The target is TfoX, a DNA transformation protein from Pseudomonadota. Its binding site spans several strands and their adjoining loops, and the binder is an antibody Fv.

Target sequence: MVSEYIEYLKEAFAEFGEIRARKMFGGYGLYHDDVMIGLVAEDTLYLKVDSETVSCFEERGLSQFMYPKGQKMVGMSYYQAPEEALEDPSEMCHWATLAYGAALRSRQ

Starting design: VH: QVQLQESGPGLVKPSQTLSLTCSFSGFTEDFPFSGWGWIRQPSGKGLEWLAYIGYNGKTRYNPSLKSRLTISKDTSKNQVSLKITSVTAADTAVYFCARYIDFALRYWGQGTLVTVSS VL: DIQMTQSTSSLSASVGDRVTITCRASQRIDYNLAWYQQKPGKAVKLLIYYASSLQSGVPSRFSGSGSGTDYTLTISSLQQEDFATYFCQQDYSDSATFGQGTKLEIK

Predicted structure:
């Protein structure tokens, strides 16, 4: 079954631009212009962050994506998107622009 | 270097449970969003996906076979196992295990033949 | 469940030919498609992932393209070692499915 949440997110990102979902085991990677800007796991959107943007997420108490690696839990540079981004395309445009910037900087 | 090797019974009688094991080496850590898969191929036929199990323990099954399949992972033994219950002659095939990384099955074992016959 | 159809089950070609193998999905798969090569006595080999990305170590004469439901594998100048069976696979839904395979034979 294809995720209904992924189809919903394509609409939520409409003001930011086109996103493409690449199926990964356990979820989806979200790409803009072939740059990974987010991931979806358990129907939860996480957006790419870096040192310049992570405080915006932490100030709101948003959770970092964590995965098991052996006996440890390891964090990735992806933080949960705020609920207003999921409900308002103009808010998503702001948060997605931060994620795209972070993703581009990480590619240098 | 990455290696995968299937191990199975060779011959199984109808109505019994087929058990397969995939032993792997050359992986030093789990990757996020990675997993393991089982695929089979009856003689002269195409490839049929059976099951995946992920780095996080979540499973996906071929829906036409789901009630008969169980995939499991034992990280301490570097093994992934598949069980197929209530086998018939239609389950006679070469069985492959494979490693799922970055959107694809990148490494495959050589396969092990299982024949279901009385 | 997403069905994958390879309309050509067998294809004859000569060394040097340009060969195209097609694969159609029963619904959109958003580029989540891979191509595999199988030769007798050899491990199955990944060629193309995410519709068009070339796997490391695969010769550049192999390429993939397509969108939506229609995808193709192209071999630009067929070599003797390319005679094999080729399978597509989607992995966009919770179930992964293979096409039936296309056997490429010496003409």
């Amino acid at each position: 079954m294809v995720s209904e949440y992924i189809e919903y997110l394509k609409e939520a990102f409409a003001e930011f631009g086109e996103i493409r979902a690449r199926k990964m085991f356990g979820g989806y990677g979200l790409y803009h212009d072939d740059v990974m800007i987010g991931l979806v796991a358990e129907d939860t959107l996480y957006l790419k962050v870096d040192s310049e943007t992570v405080s915006c997420f932490e100030e709101r108490g948003l959770s970092q994506f964590m995965y098991p690696k052996g006996q440890k839990m390891v964090g990735m540079s992806y933080y949960q998107a705020p609920e207003e981004a999921l409900e308002d395309p103009s808010e998503m445009c702001h948060w997605a622009t931060l994620a795209y910037g972070a993703a581009l900087r990480s590619r240098q | 270097q990455v290696q995968l090797q299937e191990s199975g019974p060779g011959l199984v009688k109808p109505s019994q449970t087929l058990s397969l094991t995939c032993s792997f080496s050359g992986f030093t850590e789990d990757f996020p969003f990675s997993g393991w898969g089982w695929i089979r191929q009856p003689s002269g036929k195409g490839l049929e996906w059976l099951a995946y199990i992920g780095y996080n323990g979540k499973t996906r099954y071929n829906p036409s076979l789901k009630s008969r399949l169980t995939i499991s992972k034992d990280t301490s033994k570097n093994q992934v196992s598949l069980k197929i219950t209530s086998v018939t002659a239609a389950d006679t095939a070469v069985y492959f295990c494979a490693r799922y990384i970055d959107f694809a099955l990148r490494y495959w074992g050589q396969g092990t033949l299982v024949t279901v016959s009385s | 469940d997403i069905q994958m159809t390879q309309s050509t089950s067998s294809l004859s070609a000569s060394v040097g030919d340009r060969v195209t193998i097609t694969c159609r999905a029963s619904q959109r798969i958003d580029y989540n498609l891979a191509w595999y090569q199988q030769k007798p006595g050899k491990a199955v080999k990944l060629l193309i992932y995410y519709a068009s990305s070339l796997q490391s170590g695969v010769p550049s004469r192999f390429s993939g393209s397509g969108s939506g439901t229609d995808y193709t594998l192209t071999i630009s100048s067929l070599q003797q070692e390319d005679f094999a069976t080729y399978f597509c696979q989607q992995d966009y839904s919770d179930s992964a499915t293979f096409g039936q395979g296309t056997k490429l034979e010496i003409k």

Residues are numbered sequentially along each chain, and the binder's are marked heavy or light. Nothing here is measured in a lab: structures and outcomes alike are computed predictions.

What does heavy D102->E do, at a position with no steady target contact? The design scores level with the start, which remains the working design. The longer acid finds no steady partner either.

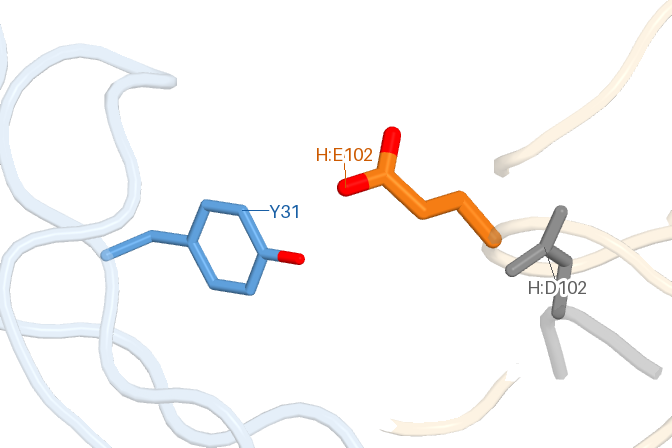
Heavy D102->E near target Y31, with the old side chain gray, the new one orange and the target blue. Each close-up shows one of several predicted models, with close polar atoms joined by dashes; only those that persist from model to model count as bonds in the text.

Heavy R60 rests against target F25, close to target K23, so how does heavy R60->Y fare? Predicted affinity increases, and this becomes the working design. Tyrosine keeps the F25 contact, and the pose shifts, bringing heavy D30 to target Y67 and K69. Removing a positive charge beside a lysine probably relieves repulsion.

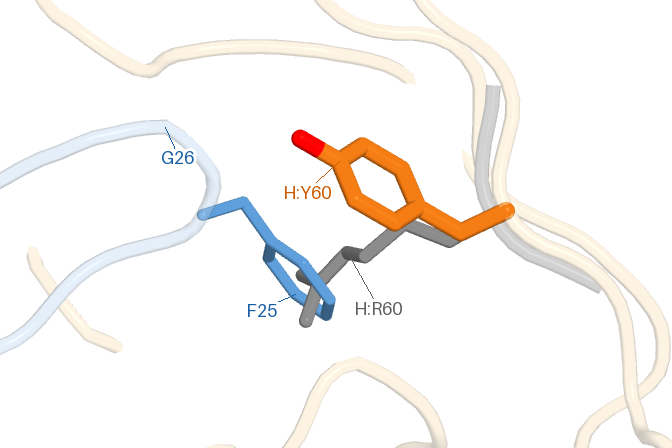
Heavy R60->Y with target F25 and G26, the old binder overlaid on the new pose.

What follows from heavy F33->I, where the ring lies over target M24, G26, G27, Y28 and L39? The design scores below the working design, so phenylalanine stays. Isoleucine reaches the same residues, but a smaller, branched side chain may cover this surface less snugly. Heavy D30 also loses its hydrogen bond to target Y67.

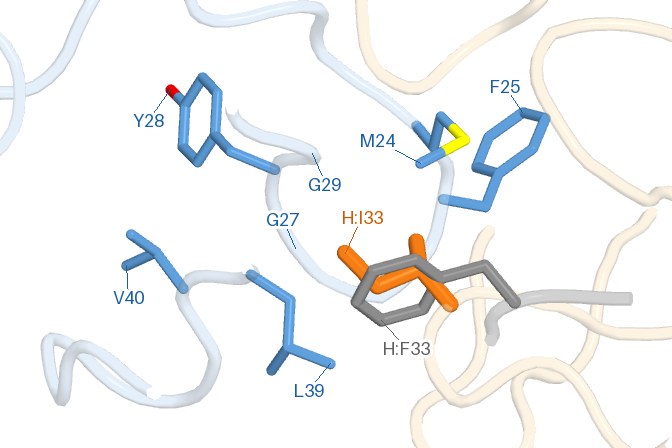
Heavy F33->I among target M24, F25, G27, Y28 and L39.

Heavy D30 hydrogen-bonds to target Y67 and forms a salt bridge with target K69, so what does heavy D30->I bring? Predicted affinity increases, and the mutation is kept. Isoleucine nestles against target Y67, V74 and M76. Covering this largely nonpolar patch seems worth more than polar bonds that must compete with water.

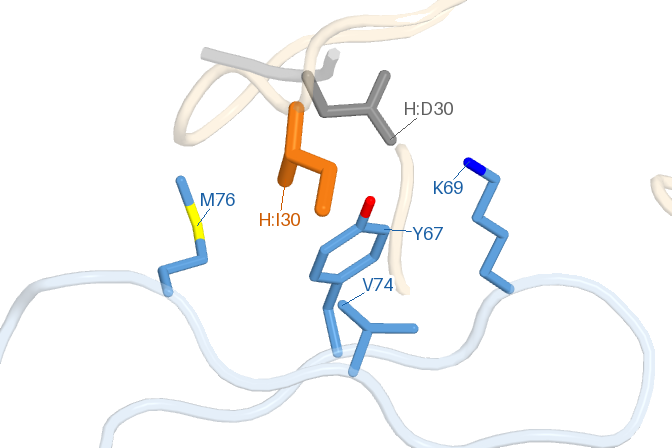
Heavy D30->I with target Y67, K69, V74 and M76.

How does heavy Y100->L fare, replacing a CDR-H3 ring that meets target F25? Predicted affinity decreases sharply, and tyrosine stays. Leucine touches target M24 and F25, but light N32 loses its hydrogen bond to the target K23 backbone. An aromatic partner for F25 may help seat the surrounding loops.

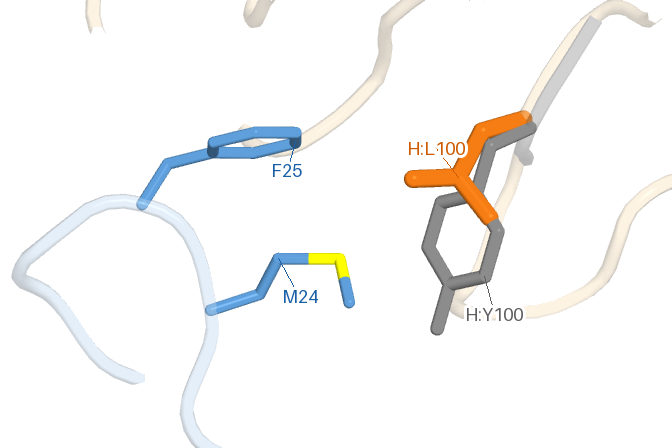
Heavy Y100->L with target M24 and F25, the old binder overlaid on the new pose.

What about heavy I30->P, where isoleucine covers target Y67, V74 and M76? Predicted affinity is about unchanged, and isoleucine stays. Proline still meets target Y67 and M76, suggesting that another compact nonpolar residue can serve here.

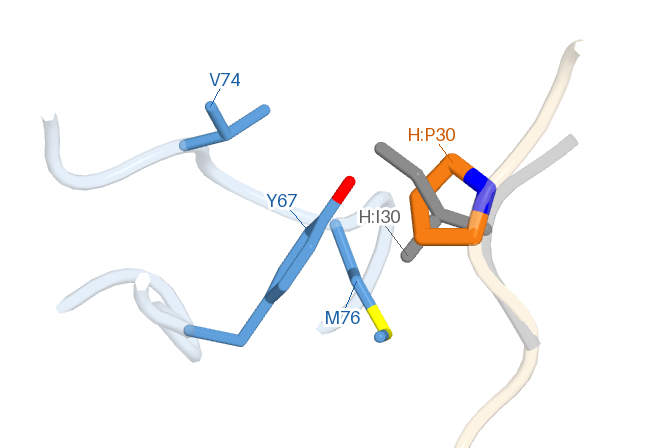
Heavy I30->P with target Y67, V74 and M76.

How does heavy F31->A / light Y31->G / light D91->L score, when the old residues only graze target M76, R20 and F25, respectively? It roughly ties the working design and is not kept. Alanine and leucine remain marginal contacts, and glycine has no steady one, so these positions probably contribute little.

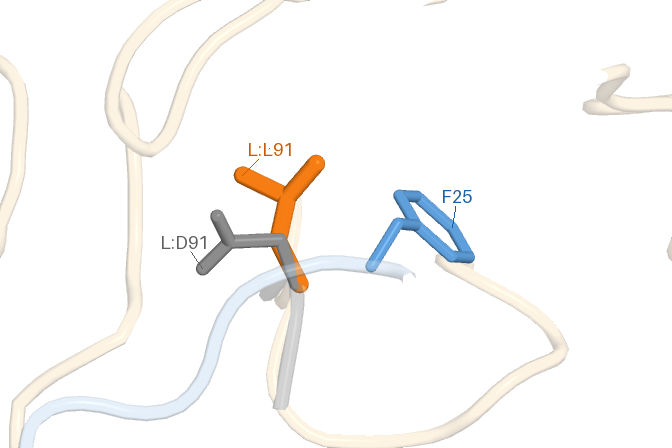
Light D91->L beside target F25.

Heavy I30 covers its nonpolar patch, light Y31 grazes target R20, and light Y92 hydrogen-bonds with target M1 and K23, so what does heavy I30->N / light Y31->F / light Y92->G do? It scores far below the working design and is dropped. Asparagine hydrogen-bonds to target Y67 but leaves V74 and M76, phenylalanine still grazes R20, and glycine scarcely reaches K23. Light N32 also loses its bond to the target backbone. Lost nonpolar cover or a looser CDR-L3 could be responsible, but no mutation is isolated.

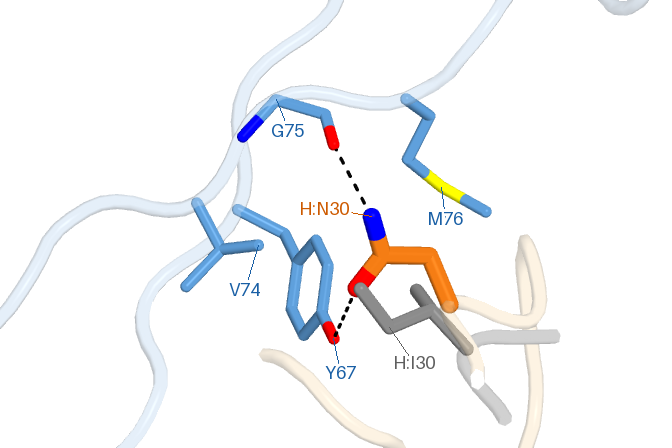
Heavy I30->N with target Y67, V74, G75 and M76.

Heavy F31 brushes target M76, heavy Y55 lies against target F65 and Y67, and heavy L105 has no steady contact, so how does heavy F31->A / Y55->I / L105->F fare? It scores above the working design and replaces it. Isoleucine keeps only Y67, and the other two positions gain no contact. Elsewhere, heavy P32 reaches target Y78 and light D94 hydrogen-bonds to the target G26 backbone. The loops may settle better, though no single mutation can take the credit.

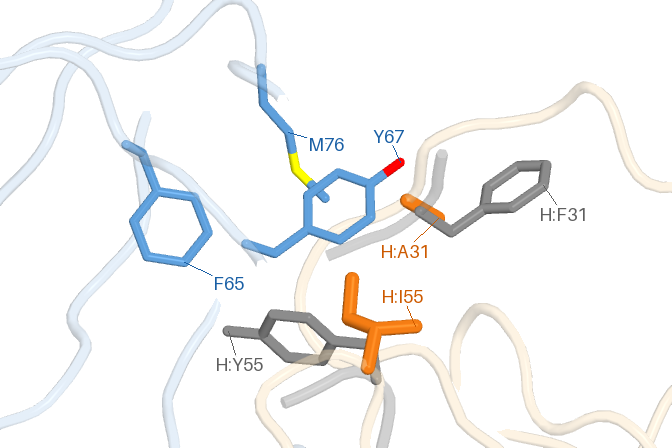
Heavy Y55->I / F31->A with target F65, Y67 and M76.

What happens with light Y92->A, which removes a ring from a residue leaning on target K23? Predicted affinity holds about steady, and the working design stands. Alanine only brushes the lysine, so the ring appears dispensable.

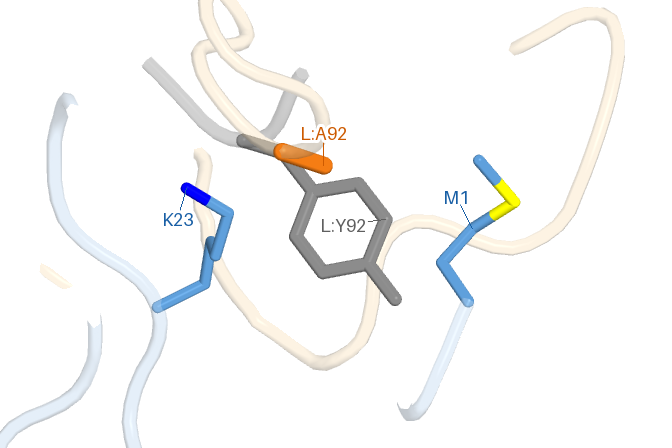
Light Y92->A with target M1 and K23.

Light Y31 now has no steady target contact, so what does light Y31->L do? The design scores about the same and is set aside. Leucine finds no partner either, consistent with a position at the interface's edge.

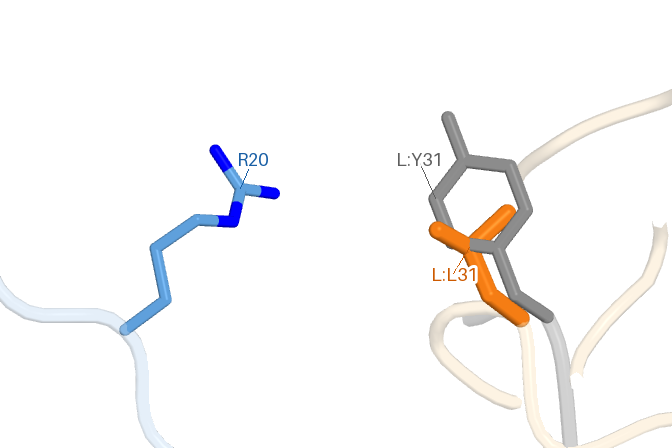
Light Y31->L near target R20.

How does light S95->M fare, where serine just skims target F25? Predicted affinity hardly moves, and serine stays. Methionine also only skims the ring, so its extra length apparently adds little.

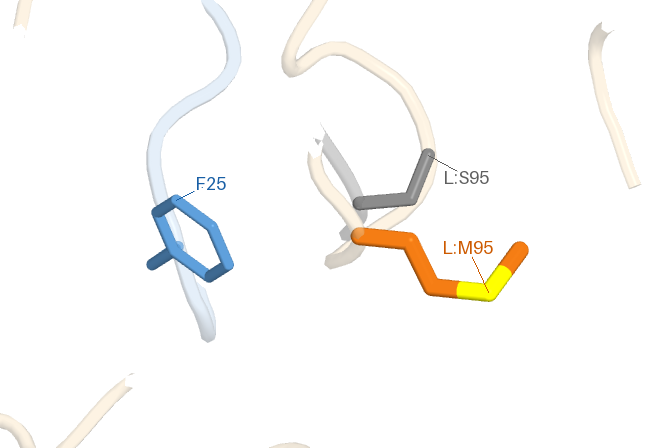
Light S95->M beside target F25.

Light N32 hydrogen-bonds to the target K23 backbone, so what comes of light N32->Q? Predicted affinity decreases steeply, and asparagine stays. Glutamine keeps the bond and presses against K23, while light Y50 gains a hydrogen bond to target R22 and light D94 loses its bond to target G26. The longer side chain may crowd the site, but the contacts do not explain so large a drop.

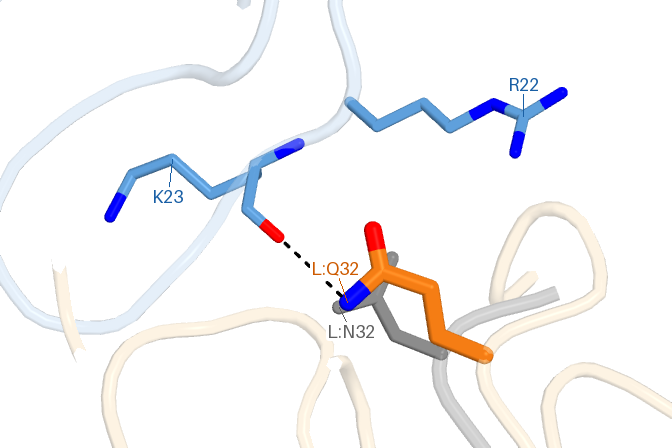
Light N32->Q with target R22 and K23.

Heavy N56 grazes target P68, heavy Y100 rests on target F25, and light D91 brushes that same ring, so how does heavy N56->P / heavy Y100->F / light D91->K score? It falls far below the working design and is discarded. The complex cannot be modelled reliably, leaving the new contacts unknown. A constrained backbone, a missing hydroxyl or a reversed charge could each contribute.

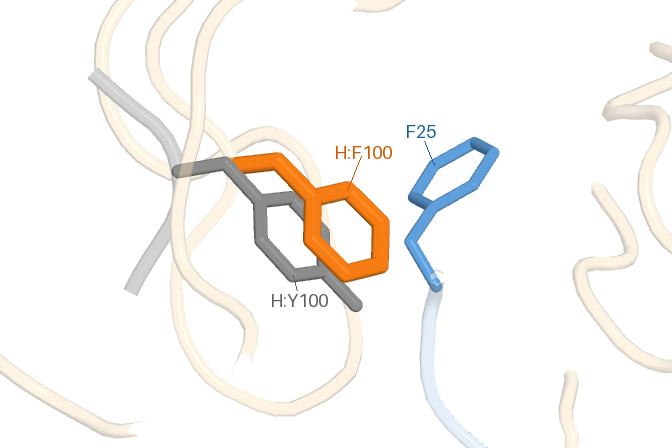
Heavy Y100->F beside target F25.

What does heavy P32->N do, where proline sits among target M36, L39, M76 and Y78? Predicted affinity decreases, so proline stays. Asparagine touches M36 and hydrogen-bonds to Y78 but gives up L39 and M76, while heavy I30 loses target Y67. A polar amide probably suits this greasy patch poorly, and proline may also brace CDR-H1.

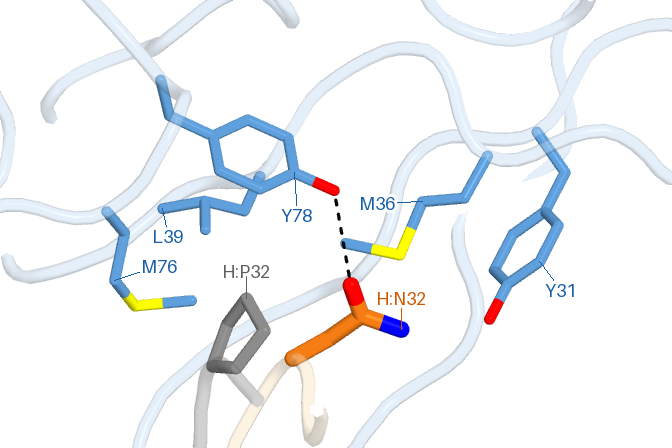
Heavy P32->N among target Y31, M36, L39, M76 and Y78.

How does heavy Y52->F / light Y50->F / light Y92->L fare, when these tyrosines contact target F25, R22 and K23, respectively? It scores about level with the working design and is not adopted. Each replacement keeps its partner, suggesting that the hydroxyls matter little.

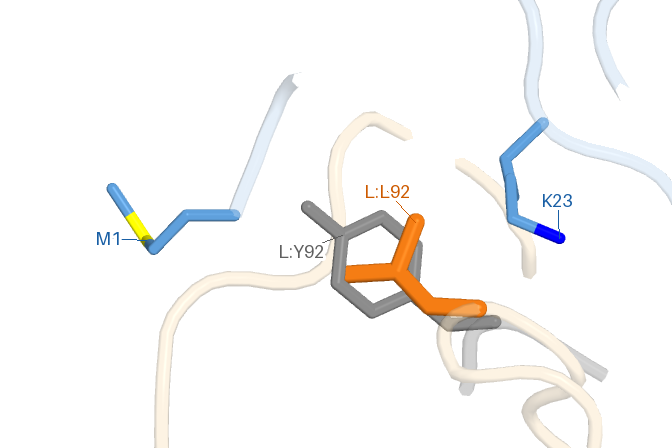
Light Y92->L with target M1 and K23.

The best design overall carries heavy D30->I / F31->A / Y55->I / R60->Y / L105->F. It scores far above the start, and its interface is predicted with confidence.

Final design: VH: QVQLQESGPGLVKPSQTLSLTCSFSGFTEIAPFSGWGWIRQPSGKGLEWLAYIGINGKTYYNPSLKSRLTISKDTSKNQVSLKITSVTAADTAVYFCARYIDFAFRYWGQGTLVTVSS VL: DIQMTQSTSSLSASVGDRVTITCRASQRIDYNLAWYQQKPGKAVKLLIYYASSLQSGVPSRFSGSGSGTDYTLTISSLQQEDFATYFCQQDYSDSATFGQGTKLEIK

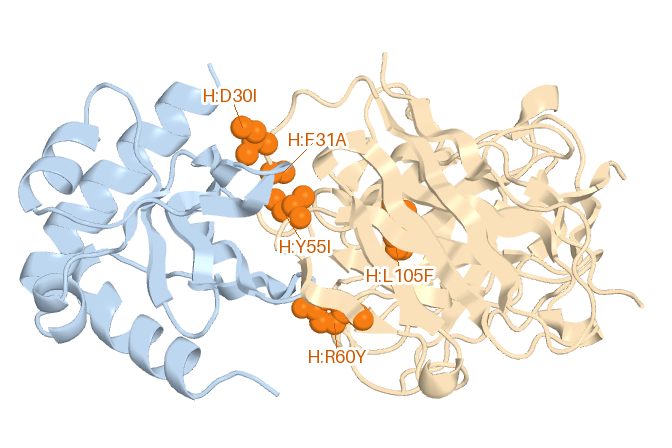
The whole final complex, with the target pale blue, the binder pale orange and side chains that differ from the start as orange spheres.

The predictions favor a nonpolar CDR-H1: isoleucine or proline at heavy 30 against target Y67 and M76, proline at heavy 32 against target M36 and L39, and phenylalanine at heavy 33 across the target's M24 to Y28 stretch. They also favor surrounding target F25 with aromatic rings at heavy 52, 60 and 100, keeping tyrosine at the last. In the best model, heavy F103 and light Y50 lie against target R22, while the light chain supplies polar anchors: a short asparagine at light 32 for the target K23 backbone, and light D94 for that lysine's charge.

Light 31 and 95 appear tolerant, and light 92 accepts alanine or leucine, although glycine there remains suspect. The predictions argue against a positive charge at heavy 60, polar residues at heavy 30 and 32, aliphatic replacements for the rings at heavy 33 and 100, and a longer amide at light 32.